A binder for this bacterial protein-tyrosine-phosphatase faces a chemically mixed site, where exposed loops and a short helix set prolines and aromatic rings among acidic and basic side chains. The problem is to cover the nonpolar patches without burying a charge that has no partner. The structures and binding outcomes described here all come from computation rather than measurement.

Target sequence: MSRGARQLLFVCSGNICRSPAAEALCRQALEHSGRKGWRVGSCGTLKIPGEPAAPNTIRALDERGVDLEEFRSRPMTYFLLREADWIVCMEQHHVDAVVEELGGDLDLVERIAVITEFHPNPDFRNDAGIYDFVKAPWEEYREGIDELERCVLSLVENLP

Starting design, a helical minibinder: MITPEELFEELRKDPRLRQFMDEFLEHYEKADEEGKEDVLRIFRMTANLMLAKELGIDPSKEYTLEDYLRFMKEYAEKARQ

Computed backbone of the complex, before any changes:
């Protein structure tokens, strides 16, 4: 059975803050553009199943017209990683966890990037990542989501 | 002795585990015999790490499917508090 769509997978630690937001924003951007051929998902290196998105992530995405009430956290698995065509991590230590899970399969390692490598401003395009703002006050939280969104929208513009 | 399908089907009844278990069930059902063994290996890898963190089991051991049924139900109960 041939695969239909390619898979983009966002990775963070708990899969309740950054990667659920990235997944939802990416899916919205793909739908808005009418772009076909990509599926989007997310997972967490801490392997916590079934948790809702963080309240402030739900709030931030609601302000953007995206309903995250049904989102539930997903453990990172070898299956998700192996089947992903692009693996986009929030920070370097997520890259390290992904590489460890893949067991050194060099072909799959080349699919891994850090979210800030897609930053639309070249001065901020790097592999520094977006730190975990899950416990930050709302204003800082919102700024973190804004920065994440900027990277995600640029990523979508660069998909093949 | 339960089958992998029976394990996944039983565990998916818990809403917290449903998406996770549905993923393994789907891969298991689509796989040939060699692939089914890979699905089980991946399940054990992932479950052992989850269970070690939450329940303190030894993640280097190989457990029976009946053990995983018991451990994962205990895991889901503890998460509900």
């Amino acid at each position: 059975m041939s695969r239909g769509a390619r898979q983009l997978l966002f990775v963070c630690s708990g899969n309740i803050c950054r990667s659920p937001a990235a997944e939802a924003l990416c899916r919205q951007a793909l739908e808005h553009s009418g772009r076909k051929g990509w599926r989007v998902g997310s997972c967490g290196t801490l392997k916590i199943p079934g948790e809702p998105a963080a309240p402030n992530t739900i709030r931030a995405l609601d302000e953007r017209g995206v309903d995250l009430e049904e989102f539930r956290s997903r453990p990172m698995t070898y299956f998700l990683l192996r089947e992903a065509d692009w693996i986009v991590c929030m920070e370097q230590h997520h890259v390290d966890a992904v590489v460890e899970e893949l067991g050194g399969d060099l072909d799959l390692v080349e699919r891994i990037a850090v979210i800030t490598e897609f930053h639309p401003n070249p001065d901020f395009r790097n592999d520094a990542g977006i730190y975990d703002f899950v416990k930050a006050p709302w204003e800082e939280y919102r700024e973190g989501i804004d920065e994440l969104e900027r990277c995600v929208l640029s990523l979508v513009e660069n998909l093949p | 002795m339960i089958t992998p399908e029976e394990l996944f089907e039983e565990l998916r009844k818990d809403p917290r585990l449903r998406q996770f278990m549905d993923e393994f069930l789907e891969h298991y059902e689509k796989a040939d015999e060699e692939g089914k063994e890979d699905v089980l290996r991946i399940f054990r890898m992932t479950a052992n790490l989850m269970l070690a963190k939450e329940l303190g089991i030894d993640p280097s051991k190989e457990y029976t499917l009946e053990d995983y049924l018991r451990f994962m139900k205990e895991y889901a109960e503890k998460a509900r508090q």

Substitutions are always in the binder, and target residues are labelled as such. Each round is compared with the parent sequence, the best design up to that point.

## Round 1

Arg16Ile, Glu23Val and His27Ile alter helix 2. Arg16 forms a salt bridge with target Glu51, Glu23 lies against target Leu80, and His27 touches target Phe79 while hydrogen bonding to target Glu83. The variant ranks far lower and is dropped. It has no reliable pose, so its contacts are unknown, but stripping out these polar groups together may cost too much.

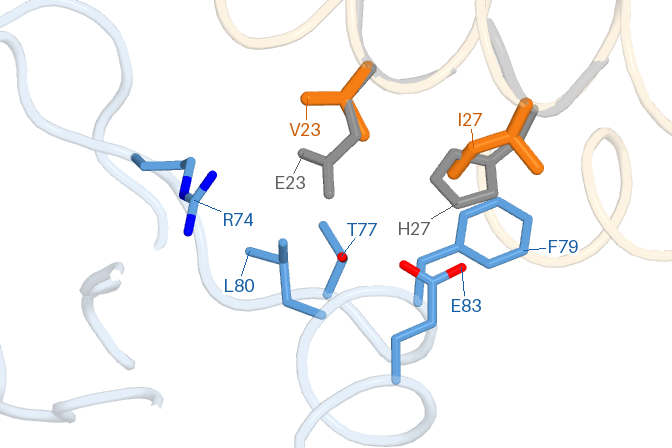
Glu23Val and His27Ile overlaid on the parent's pose near target Phe79, Leu80 and Glu83, with old side chains gray, new ones orange and target residues blue. In every panel, a dashed line is a polar contact in that particular model; the description keeps to bonds found in a majority of the models.

## Round 2

Gln19Lys and His27Phe in helix 2 accompany Ile42Lys in helix 3. Gln19 rests on target Arg74, His27 meets target Phe79 and Glu83, and Ile42 contacts target Tyr78 and Phe79. Predicted binding is greatly reduced, and the parent stays. No dependable complex emerges; possibly Lys19 is repelled by the arginine, or Lys42 is poorly solvated against the rings.

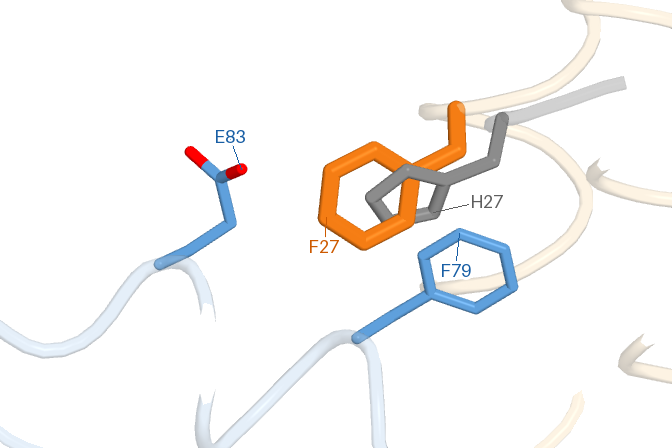
His27Phe beside target Phe79 and Glu83.

## Round 3

Arg16Phe replaces the partner of target Glu51, and Phe24Tyr modifies the helix 2 ring lying on target Thr77 and Phe79. The pair ranks much worse and is discarded. The model cannot place it with confidence. The lost salt bridge or a crowded hydroxyl could be responsible.

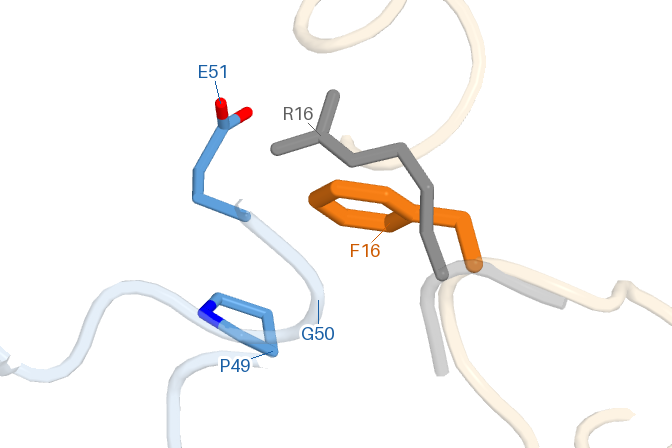
Arg16Phe overlaid on the parent's pose near target Pro49, Gly50 and Glu51.

## Round 4

Phe20Gln, His27Lys and Leu49Arg change the helix 2 contacts with target Pro75, Phe79 and Glu83 and the helix 3 contact with target Lys47. This design ranks far below the parent, which is retained. Its pose is uncertain, though nonpolar surface is lost and Arg49 would likely face a like charge.

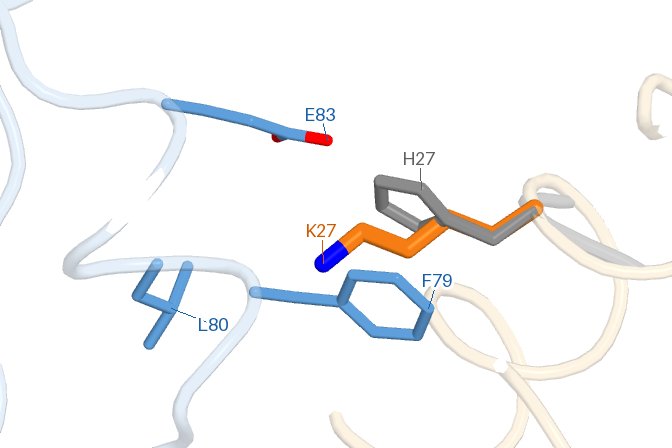
His27Lys overlaid on the parent's pose near target Phe79, Leu80 and Glu83.

## Round 5

Ile42Met changes the residue on target Tyr78 and Phe79, while Tyr75Arg removes a helix 4 ring from target Pro49. The result ranks much lower and is not kept. No trustworthy pose is available. Aromatic rings stack well on proline, so losing Tyr75 is one plausible cost.

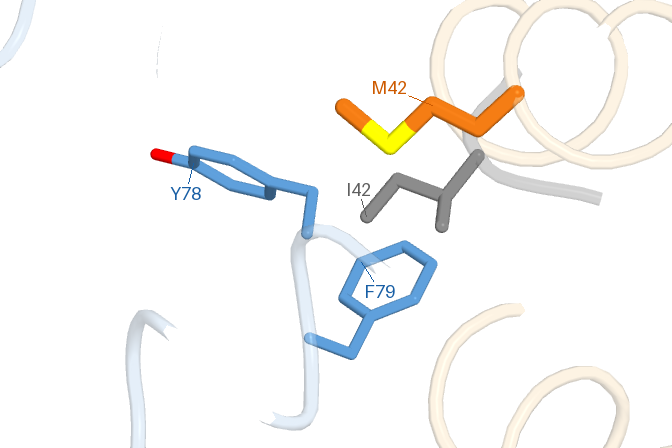
Ile42Met beside target Tyr78 and Phe79.

## Round 6

Val39Ile and Ile42Val effectively move a methyl group along helix 3. Both original residues touch target Phe79, and Ile42 also reaches target Tyr78. Predicted binding is sharply reduced, leaving the parent in place. There is no credible complex to inspect, but such sensitivity suggests a tight fit around these rings.

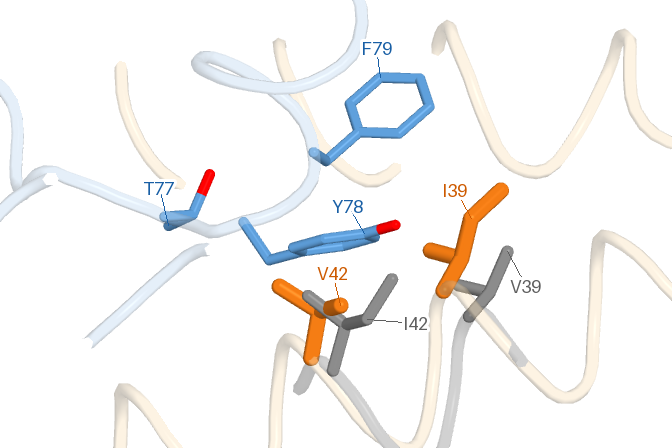
Val39Ile and Ile42Val near target Thr77, Tyr78 and Phe79.

## Round 7

Gln19Asn, Glu23Ala and Phe24His shrink side chains that lie on target Arg74, Leu80 and the Thr77–Phe79 patch, respectively. The combination ranks far worse and is set aside. Its docking is unresolved; smaller side chains may leave helix 2 covering too little of the target.

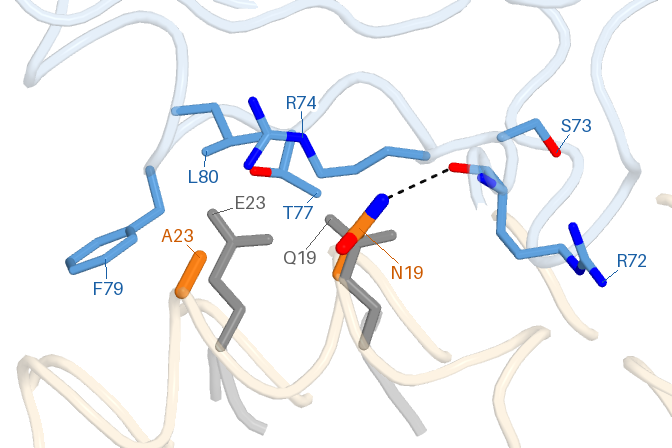
Gln19Asn and Glu23Ala near target Arg74, Thr77 and Leu80.

## Round 8

Gln19Glu, Phe20Met and Glu23Arg replace the residues on target Arg74, Pro75 and Leu80, respectively. Again the variant ranks far lower, and the parent stands. With no firm pose, the candidate explanations include the missing ring at binder position 20 and a new positive charge near target Arg74.

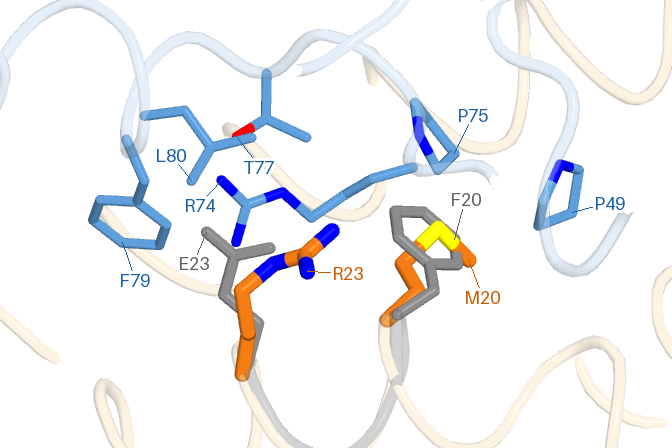
Phe20Met and Glu23Arg overlaid on the parent's pose near target Arg74, Pro75 and Leu80.

## Round 9

Gln19Leu alters the contact with target Arg74. Phe20Arg and Phe24Met remove the rings on target Pro75, Thr77 and Phe79. Predicted binding is heavily reduced, so none is adopted. The binder finds no convincing placement, perhaps because flexible chains substitute poorly for flat aromatic faces.

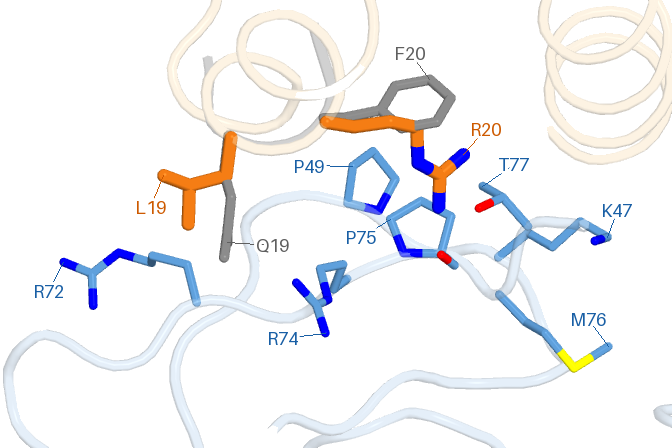
Gln19Leu and Phe20Arg overlaid on the parent's pose near target Arg74, Pro75 and Thr77.

## Round 10

Gln19Tyr enlarges the residue on target Arg74, and Ile42Ala trims the one on target Tyr78 and Phe79. The design ranks much worse and is rejected. Its binding mode is undetermined, but alanine may be too short to reach the rings.

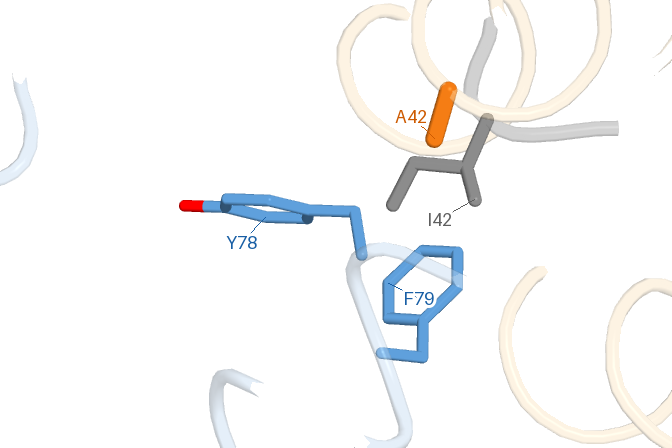
Ile42Ala beside target Tyr78 and Phe79.

## Round 11

Arg16Val removes the salt bridge to target Glu51, Leu49Ala shortens the residue on target Lys47, and Ala79Arg changes a helix 4 position with no steady target contact. The variant ranks higher and becomes the parent sequence.

Binder Arg79 now pairs with target Glu51, Val16 grazes target Pro49 and Gly50, and Ala49 still touches target Lys47. The glutamate may be better served from helix 4. This would also fit rounds 1 and 3, which remove Arg16 without supplying another partner, although no substitution is tested alone.

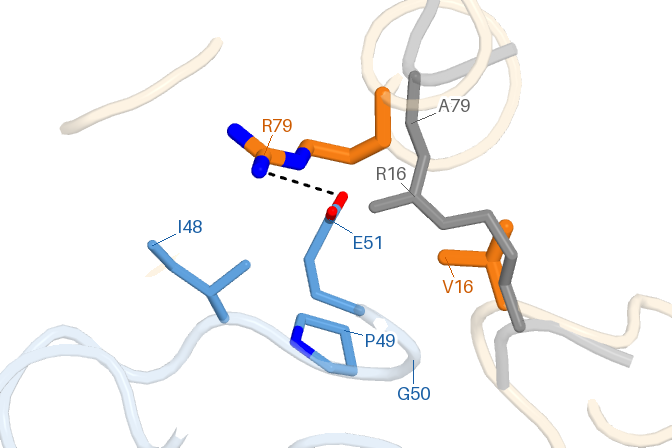
Arg16Val and Ala79Arg near target Pro49, Gly50 and Glu51.

## Round 12

Gln19Asn, Glu23Asp and Ala49Ile come next. In the parent, Gln19 lies on target Arg74, Glu23 hydrogen bonds to target Thr77 and touches target Leu80, and Ala49 meets target Lys47. Predicted binding is reduced, and the round 11 design remains the parent.

Asn19 keeps its packing and hydrogen bonds to the backbone of target Arg72. Asp23 trades the former contacts for a salt bridge with target Arg74, Ile49 stays on target Lys47, and Val16 gains a backbone hydrogen bond with target Gly50. These contacts do not readily explain the lower rank.

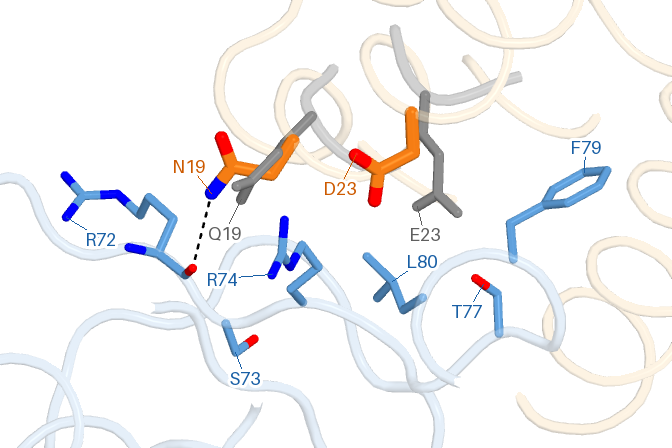
Gln19Asn and Glu23Asp near target Arg72, Arg74 and Thr77.

## Round 13

Leu17Tyr replaces a helix 2 residue that only brushes target Pro49, and Ala52Ser changes a helix 3 residue with no lasting target contact. Predicted binding is improved, and both are carried forward.

Tyr17 sits against target Pro49, while Ser52 remains out of contact. Binder Arg79 and Gln19 gain hydrogen bonds to the backbones of target Pro49 and Arg72, respectively, and Met50 leaves target Lys47. Better coverage of the proline is the likelier cause, though serine could contribute indirectly.

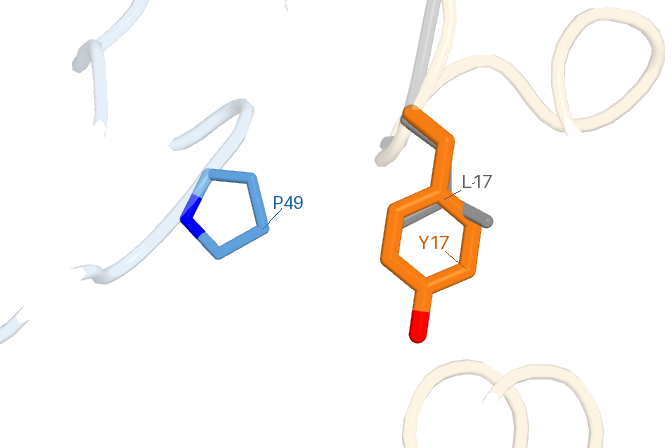
Leu17Tyr beside target Pro49.

## Round 14

Phe24His changes the ring on target Thr77 and Phe79, and Tyr75Trp enlarges the one on target Pro49. Arg79Trp replaces the side chain bonded to target Glu51 and the Pro49 backbone. The variant ranks far lower, so the round 13 parent is kept. No reliable pose results. Tryptophan cannot form the salt bridge, and the added bulk may crowd the loop.

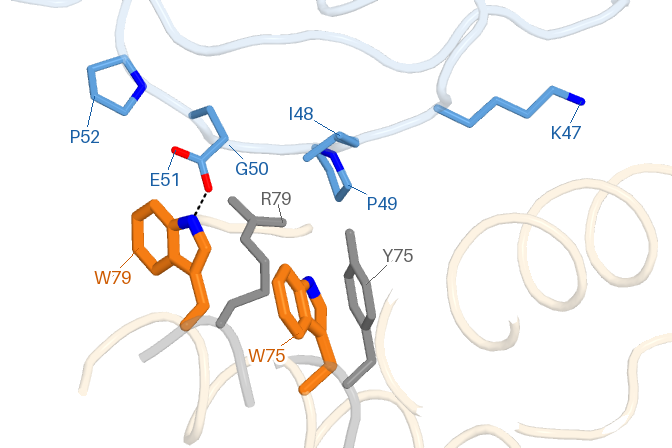
Tyr75Trp and Arg79Trp near target Pro49, Gly50 and Glu51.

## Round 15

Gln19Arg is combined with Val39Ile and Lys53Arg in helix 3. Gln19 contacts target Arg74 and the Arg72 backbone, Val39 rests on target Phe79, and Lys53 skims target Thr45 and Leu46. This set ranks much worse and is not carried forward.

Arg19 retains its contacts and forms a salt bridge with a glutamate, but brings positive charge close to target Arg74. Ile39 only just reaches target Phe79. Arg53 hydrogen bonds to the backbone of target Leu46 and Lys47, and Arg79 adds packing on target Glu51. Repulsion and poorer aromatic contact probably outweigh the gains, consistent with Lys19 in round 2 and Ile39 in round 6.

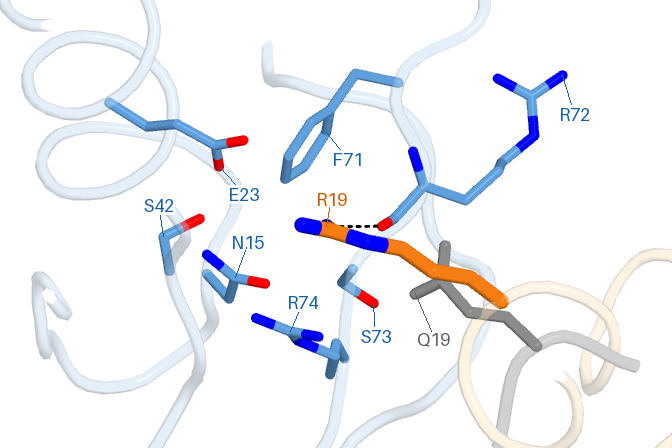
Gln19Arg near target Arg72, Ser73 and Arg74.

## Round 16

Glu9Leu in helix 1 and Asp38Glu in helix 3 change residues without steady target contacts. Ile42Val shortens the residue on target Tyr78 and Phe79. The design ranks better and takes over as the parent sequence.

Glu38 lies on target Phe79 and forms a salt bridge with target Arg82, while Val42 keeps both rings and Leu9 makes no stable contact. Phe20 now also touches target Pro49, and Thr46 touches target Thr77. Glu23 leaves target Thr77 and Leu80 to pair with target Arg74. Glutamate's extra reach plausibly drives the gain. Val42 is tolerated here, which casts suspicion on Ile39 in round 6, although the backgrounds differ.

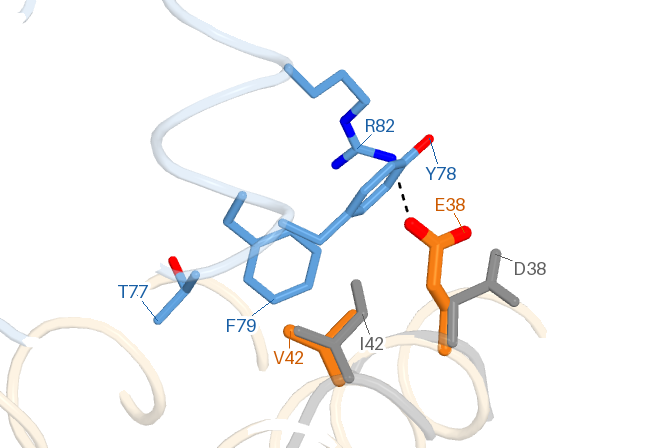
Asp38Glu and Ile42Val near target Tyr78, Phe79 and Arg82.

## Round 17

Val16Leu changes a residue that touches target Pro49 and shares a backbone hydrogen bond with target Gly50. Glu38Arg reverses the charge next to target Phe79 and Arg82, and Val42Leu enlarges the residue on target Tyr78 and Phe79. Predicted binding is greatly reduced, and the parent is retained.

Arg38 has no steady target contact. Leu16 touches target Pro49 and Gly50 without the hydrogen bond, and Leu42 stays on the rings. The Phe20 and Thr46 contacts gained in round 16 vanish, and Glu23 shifts from target Arg74 to Thr77 and Phe79. Charge reversal beside target Arg82 is the likeliest cause, though the larger leucines may also displace the helices.

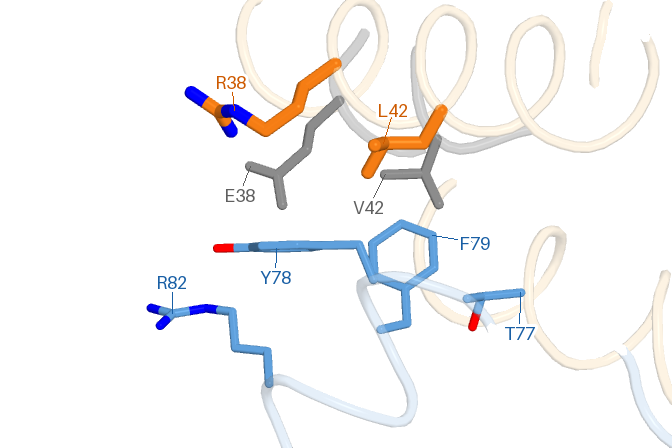
Glu38Arg and Val42Leu near target Tyr78, Phe79 and Arg82.

## What the predictions favor

The best design overall comes from round 16. It ranks far higher than the start, has a confidently modelled interface, and carries Glu9Leu, Arg16Val, Leu17Tyr, Asp38Glu, Ile42Val, Leu49Ala, Ala52Ser and Ala79Arg.

Final sequence: MITPEELFLELRKDPVYRQFMDEFLEHYEKADEEGKEEVLRVFRMTANAMLSKELGIDPSKEYTLEDYLRFMKEYAEKRRQ

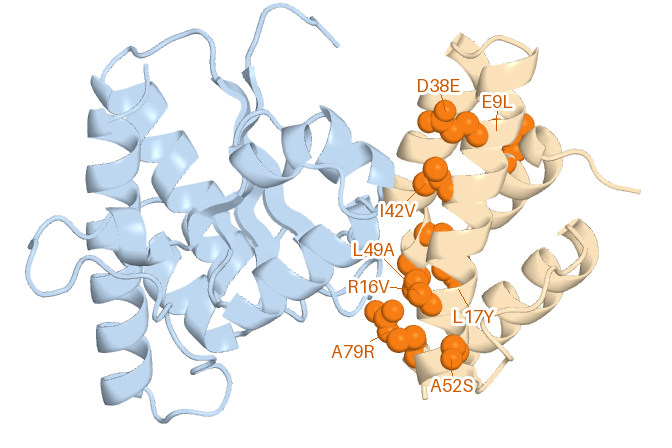
The final complex, with the target pale blue, the binder pale orange and side chains that differ from the start as orange spheres.

Since substitutions come in groups, individual preferences are inferences. The predictions favor aromatic cover for the target's prolines: binder Tyr17, Phe20 and Tyr75 on Pro49, with Phe20 also on Pro75. Binder Val16 and Met50 complete that patch. Target Phe79 is best surrounded by binder Phe24, His27 and the compact Val39 and Val42, the last also touching target Tyr78.

Around these patches, the favored polar pairings are binder Arg79 with target Glu51, Glu38 with target Arg82, Glu23 with target Arg74 and His27 with target Glu83. Neutral Gln19 suits target Arg74, and small Ala49 suffices against target Lys47.

The models argue against positive charge at binder positions 19, 23, 38 and 49, near the target's basic residues. They also disfavor replacing Phe20, Phe24 or Tyr75, enlarging the valines beside target Phe79, and leaving target Glu51 without a partner.